The target was a bacterial DUF1937 domain-containing protein, and the binder was a nanobody (VHH). The site comprised one face of a helix and a neighbouring strand near the target's C-terminus.

Target sequence: MKKIYLAIPYTHEDASVREFRFELANQVTAKLINEGNIVYSPISSSHPLVKYGLPGHWDYWKEFDEFFIGVCDELHVVKADGWKQSTGVQAEIKIAETLGKPVIFIDVLDGDMVGV

Starting nanobody: QVQLVESGGGSAQPGGSLRLSCAVSGSGFDPLNMGWFRQAPGKQRELVARIFMSSGRTNYADSVKGRFTISRDNGWNTVYLQSNSLKPEDSAVYYCNVFVFSNTELVIYNYWGQGTQVTVSS

Residues are numbered sequentially along each chain, not by an antibody scheme. Initially, CDR1 and CDR2 met the target helix between Glu19 and Gln27, while CDR3 touched the helix and paired with the backbone of target Asp107, Leu109 and Gly111. All structures and outcomes were computed, and none was measured. Each step altered the best design so far, termed the template.

## Step 1: F52N

With F52N in CDR2, predicted affinity held, and the template was retained. Phe52 had rested against target Phe20 and Glu23. Asn52 instead hydrogen-bonded to target Glu23 and Gln27, and binder Asn33 also bonded to the latter. These polar contacts may have offset the lost aromatic packing.

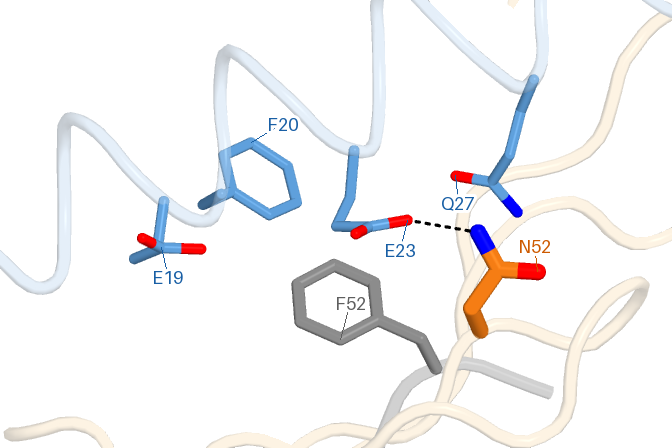
F52N near target Glu19, Phe20, Glu23 and Gln27, with the old side chain gray, the new one orange and target residues blue. Only one of the repeated predictions is pictured each time, with dashes for its possible hydrogen bonds; only those that persist from model to model count as bonds in the text.

## Step 2: V107Y

The binder bearing V107Y in CDR3 was predicted to bind less well than the template. Both side chains lay against target Asp107 and Leu109, so the larger ring found no new partner. The contacts did not explain the decline.

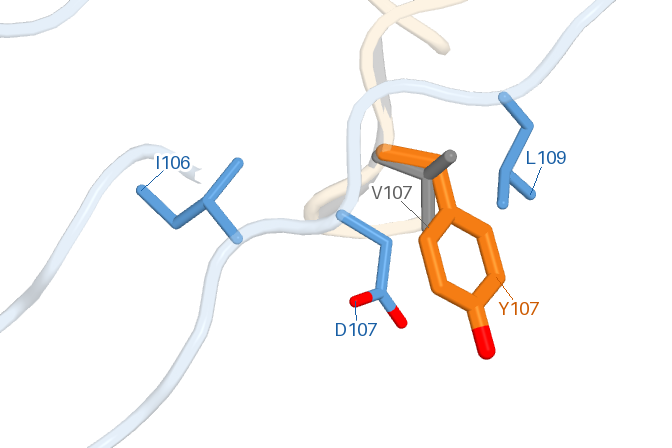
V107Y beside target Ile106, Asp107 and Leu109.

## Step 3: S102P and N110Q

Making S102P and N110Q in CDR3 was expected to improve binding, and both were carried forward. Ser102 had only grazed target Lys31, whereas Pro102 formed a backbone hydrogen bond to it, perhaps because proline restrained the loop. Gln110 preserved the backbone pairing with target Leu109 and Gly111. Neither substitution was tested alone.

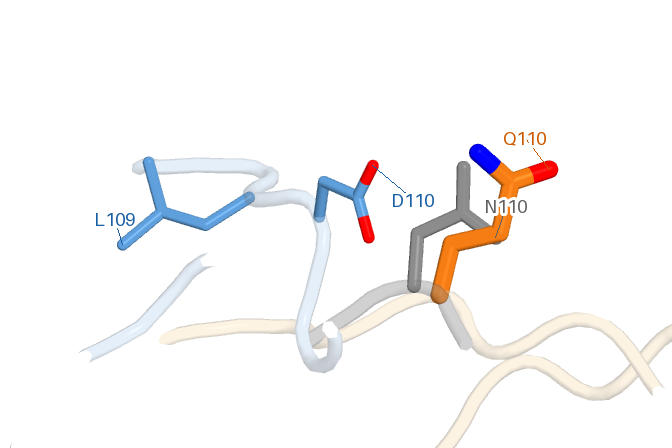
N110Q beside target Leu109 and Asp110.

## Step 4: F101E

As a result of F101E in CDR3, predicted affinity decreased. Phe101 had covered target Val28 and Lys31; glutamate formed a salt bridge with the lysine but left the valine. The charge pair apparently did not repay the cost of placing a carboxylate on a partly hydrophobic surface.

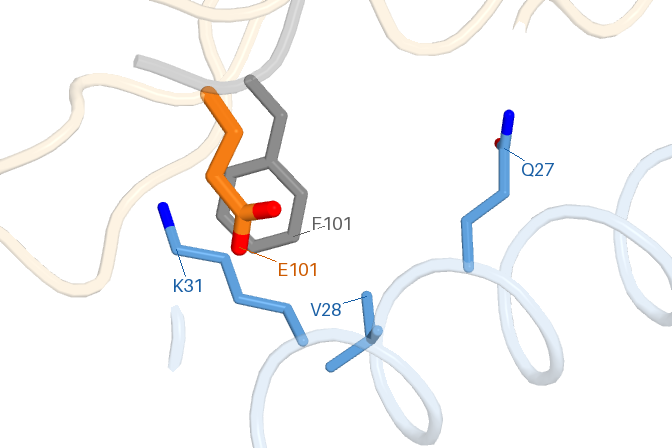
F101E beside target Gln27, Val28 and Lys31.

## Step 5: F52L and F101V

The binder carrying F52L and F101V bound worse than the template in the model. Leu52 exchanged target Phe20 and Glu23 for Gln27, Val101 reached only target Lys31, and binder Pro102 lost its hydrogen bond. Either smaller side chain could have loosened the fit along the helix.

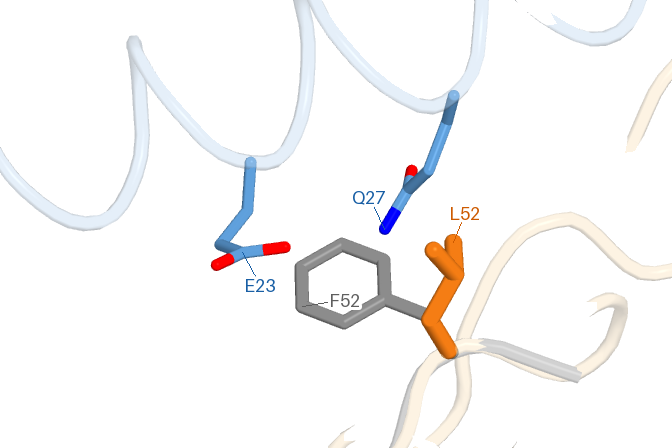
F52L near target Glu23 and Gln27, with the old binder superimposed on the new pose.

## Step 6: R57Y and I108K

Introducing R57Y in CDR2 and I108K in CDR3 was expected to compromise binding severely. In the template, Arg57 formed salt bridges with target Glu19 and Glu23, and Ile108 sat against target Leu24 and Val108. The variant could not be placed reliably, so its contacts were unknown. Lost charge pairing and a lysine in a hydrophobic patch were both plausible causes.

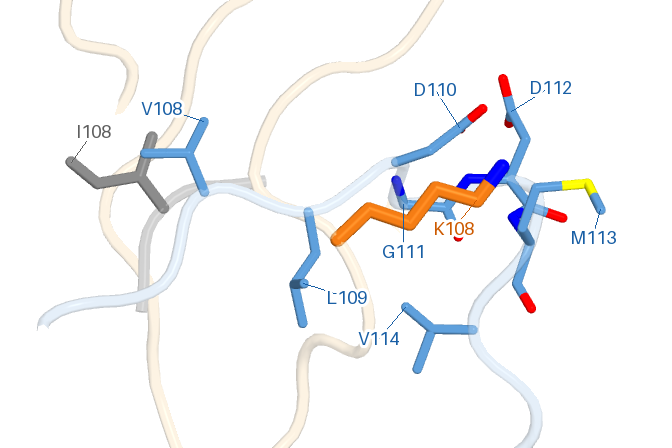
I108K, with the variant overlaid on the earlier pose, near target residues Val108 through Val114.

## Step 7: F101M

F101M increased predicted affinity and entered the template. Methionine kept the contact with target Lys31 but, in this structure, not that with Val28, so no added contact explained the gain. A long, flexible, uncharged side chain may have suited this surface better than a rigid ring or a carboxylate.

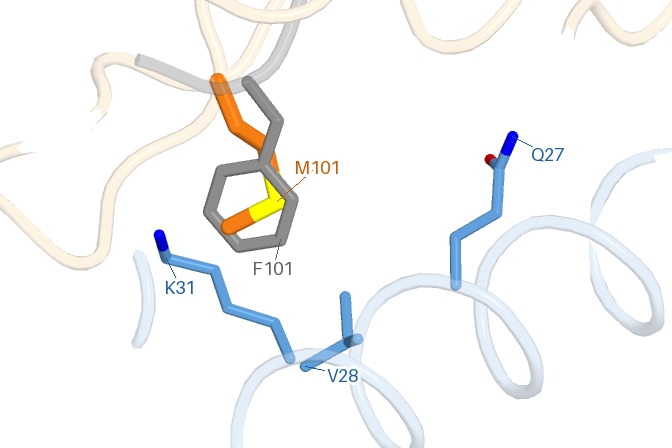
F101M beside target Gln27, Val28 and Lys31.

## Step 8: I108L

The I108L binder was predicted to hold the target less well than the template. Leucine retained isoleucine's packing with target Leu24 and Val108 and its backbone bonds, but binder Leu106 lost touch with target Lys31. Isoleucine's β-branching, which favors extended backbones, may have positioned this segment better.

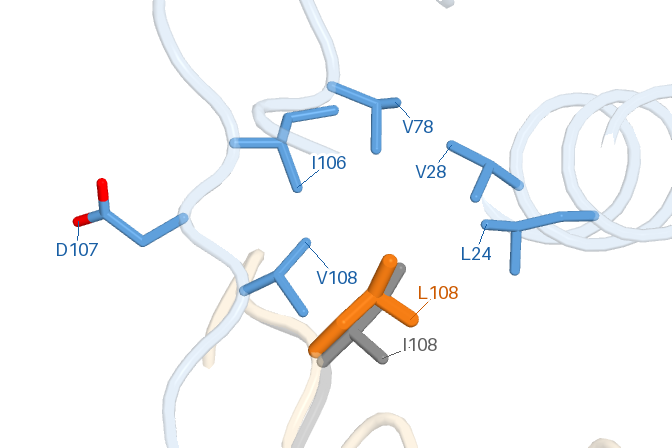
I108L among target Leu24, Val28, Val78, Ile106, Asp107 and Val108.

## Step 9: N33T

Making N33T in CDR1 was expected to leave binding about the same, and it was not adopted. Asn33 had marginal contact with target Phe20 and Gln27. Threonine settled against the phenylalanine, a gain apparently too small to matter.

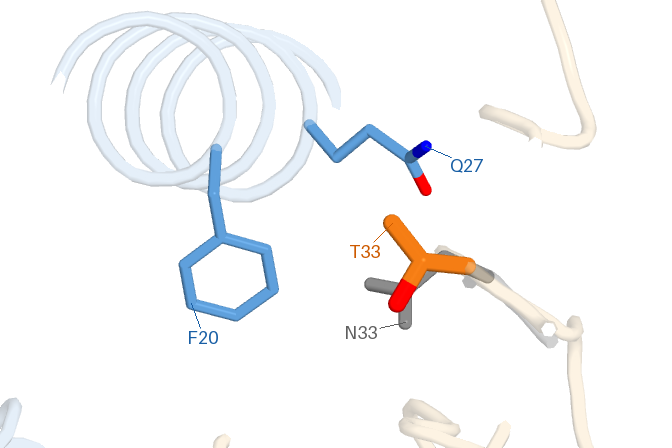
N33T beside target Phe20 and Gln27.

## Step 10: N33G and Y109H

With N33G and the CDR3 substitution Y109H, predicted affinity fell sharply. Tyr109 had spanned target Leu109, Gly111, Val114 and Val116, whereas histidine only brushed the leucine. Gly33 had no stable contact, and binder Trp112 lost a backbone hydrogen bond to target Asp112. Reduced hydrophobic coverage was a likely contributor, although the two substitutions were not separated.

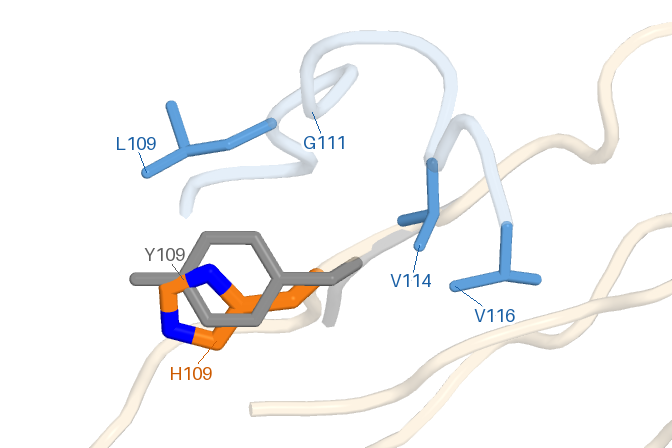
Y109H beside target Leu109, Gly111, Val114 and Val116.

## Step 11: R50L

The binder bearing R50L in CDR2 had weaker modelled binding than the template. Both residues touched target Phe20, while binder Ile108 shifted from target Leu24 to Ile106. Arginine may have offered the ring a cation–π interaction that leucine could not.

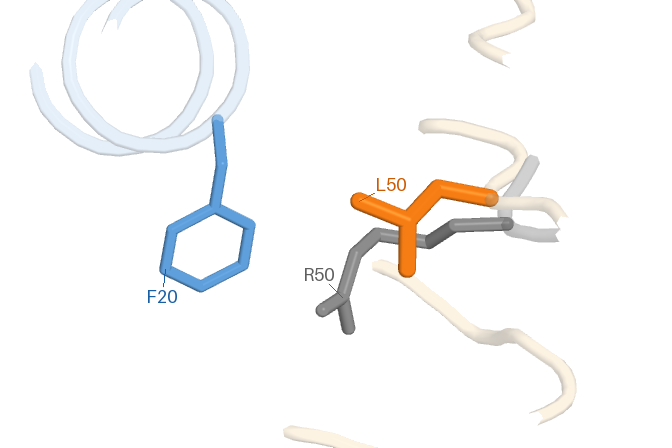
R50L beside target Phe20.

## Step 12: L106Y and I108K

Combining L106Y and I108K in CDR3 was expected to impair binding greatly. Leu106 had contacted target Lys31, Leu32 and Ile106; tyrosine traded Leu32 for Val28. The pose shifted, and the backbone partners of binder residue 108 moved from target Asp107 and Leu109 to Leu109 and Gly111. Lys108 formed a salt bridge with target Asp110, but binder Leu32 lost its bond to target Gln27. The strand may have slipped to avoid burying the new charge.

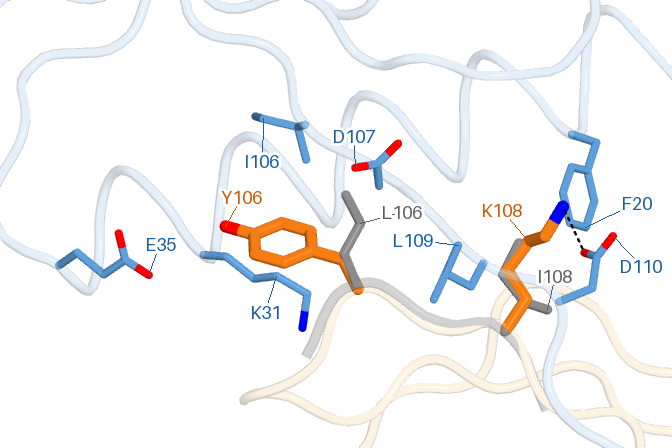
L106Y and I108K near target Phe20, Lys31, Ile106, Leu109 and Asp110, with the old binder superimposed on the new pose.

## Step 13: L106R and Q110N

As a result of L106R and the reversion Q110N, computed affinity decreased. Arg106 gained a salt bridge to target Glu35 and a hydrogen bond to His76, but gave up packing with target Lys31 and Ile106. Asn110 kept its backbone pairing, while binder Trp112 lost its bond. The new polar contacts seemingly did not cover the combined losses.

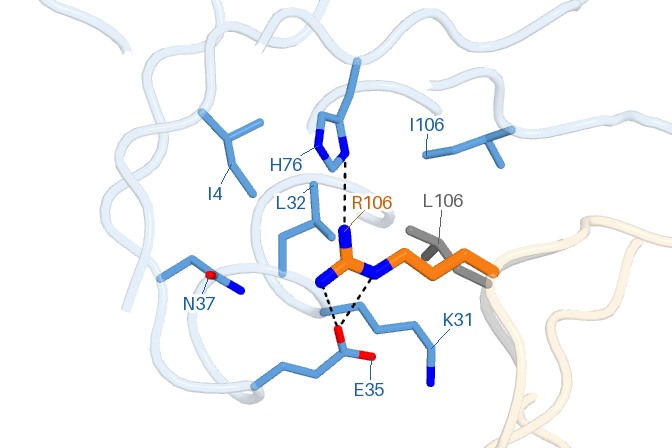
L106R among target Lys31, Leu32, Glu35, His76 and Ile106.

## Step 14: S54P

The binder with S54P in CDR2 was predicted to bind better than the template and replaced it. Ser54 had skimmed target Gln27, and proline made no steady contact itself. However, binder Met53 gained a backbone hydrogen bond to that glutamine, suggesting that proline acted by shaping the loop.

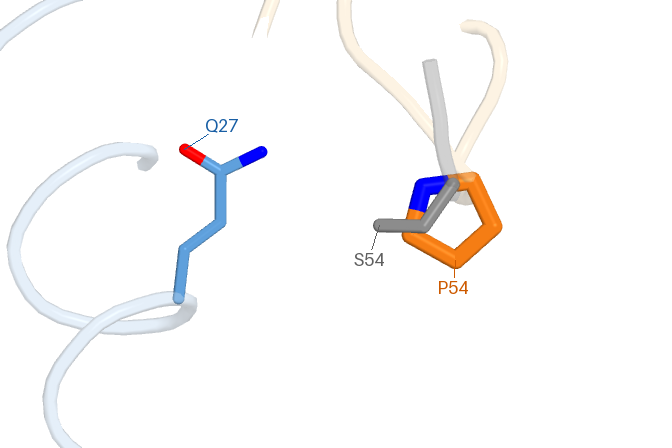
S54P near target Gln27.

## Step 15: M53L

Introducing M53L in CDR2 was expected to leave binding essentially untouched, and the template kept methionine. Both residues bonded to target Gln27 through the backbone, which probably made the side chain less important.

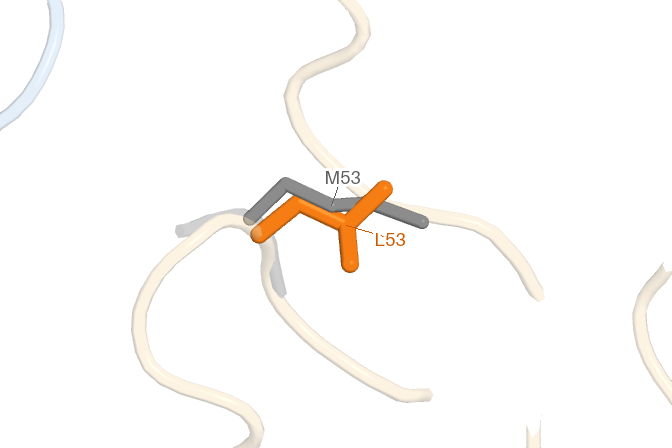
M53L, with no target residue close enough to be drawn.

## Step 16: Y111D

Y111D in CDR3 caused a large drop in predicted affinity. Tyr111 had lain against target Gly111 and Val116 and hydrogen-bonded to the valine's backbone. No reliable binding arrangement emerged for the variant. Aspartate probably lacked the reach and nonpolar surface needed, and nearby target Asp112 may have repelled it.

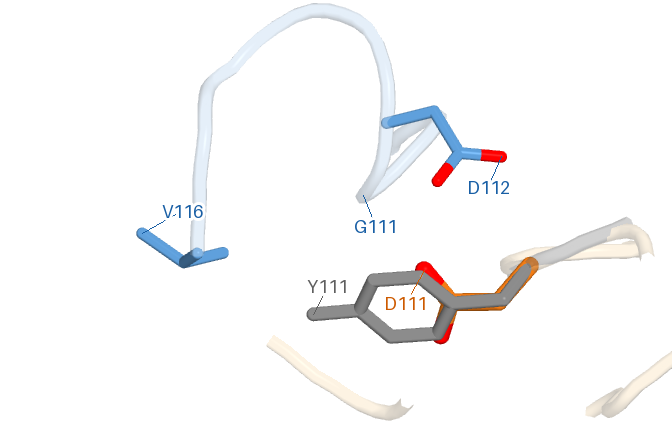
Y111D, with the variant overlaid on the earlier pose, near target Gly111, Asp112 and Val116.

## Step 17: N33D and Q110N

The binder bearing N33D and Q110N was predicted to bind far worse than the template. Asn33 by now rested against target Phe20, which aspartate scarcely reached. Asn110 kept its backbone bonds, but binder Tyr109 lost target Val114 and Val116, and binder Tyr111 lost its hydrogen bond. The new charge, a loosened end of CDR3, or both could have been responsible.

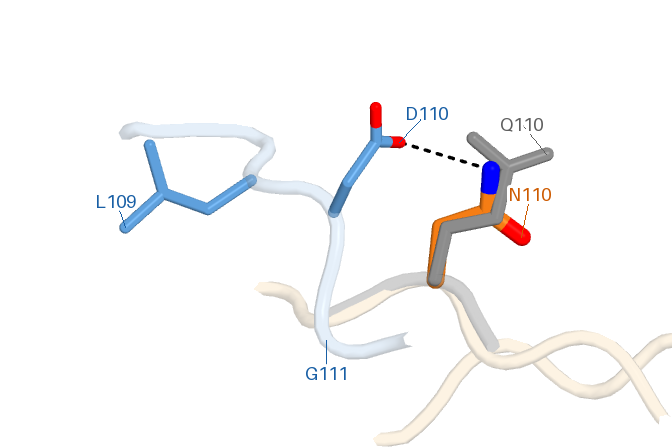
Q110N beside target Leu109, Asp110 and Gly111.

## Step 18: F52L

Made alone, F52L was expected to weaken binding greatly. Leucine kept contact with target Glu23 but lost Phe20. Elsewhere, binder Asn59, Leu106 and Ile108 parted from target Ser16, Lys31 and Leu24, respectively. Leucine apparently supplied neither the ring's packing nor the compensating hydrogen bonds seen with asparagine.

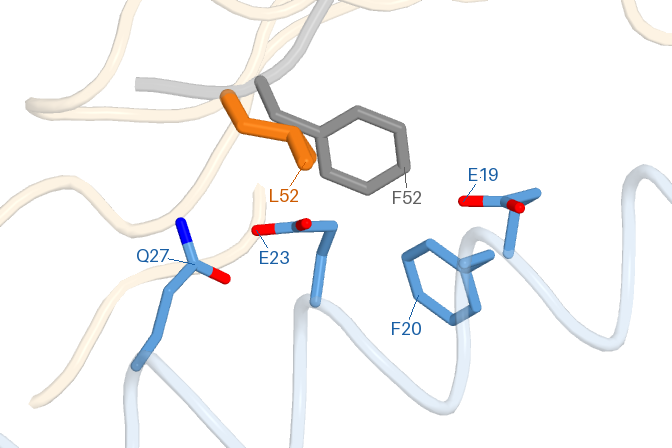
F52L beside target Glu19, Phe20, Glu23 and Gln27.

## Final design

The best design arose in step 14 and carried F101M, S102P, N110Q and S54P. Its predicted binding was far better than that of the starting nanobody, and its interface was modelled with confidence.

Final nanobody: QVQLVESGGGSAQPGGSLRLSCAVSGSGFDPLNMGWFRQAPGKQRELVARIFMPSGRTNYADSVKGRFTISRDNGWNTVYLQSNSLKPEDSAVYYCNVFVMPNTELVIYQYWGQGTQVTVSS

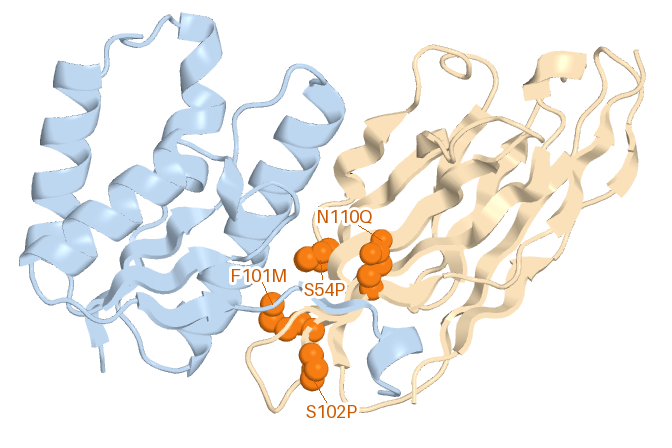
The final complex, with the target pale blue, the binder pale orange and side chains that differ from the start as orange spheres.

## What the predictions favored

The predictions favored an extended CDR3 in which binder residues 108 and 110 paired with the backbone of target Asp107, Leu109 and Gly111. The preferred binder side chains there were aliphatic at Leu106 and Val107, specifically isoleucine at 108, and aromatic at Tyr109 and Tyr111, over the target's C-terminal segment. Gln110 was retained, although its own contribution was never isolated.

Along the helix, the models favored binder Arg50 and Phe52 against target Phe20, flexible Met101 over target Val28 and Lys31, and a small neutral polar residue at binder position 33. Binder Arg57 supplied a salt bridge to target Glu23, and asparagine was tolerated at binder position 52 in the starting design. Binder prolines at 54 and 102 accompanied new backbone bonds to target Gln27 and Lys31.

Single substitutions argued against leucine at binder positions 50, 52 and 108, tyrosine at 107, and acidic residues at 101 and 111. More broadly, every variant that replaced a hydrophobic contact residue with a charged one had poorer predicted binding, even when a new salt bridge formed.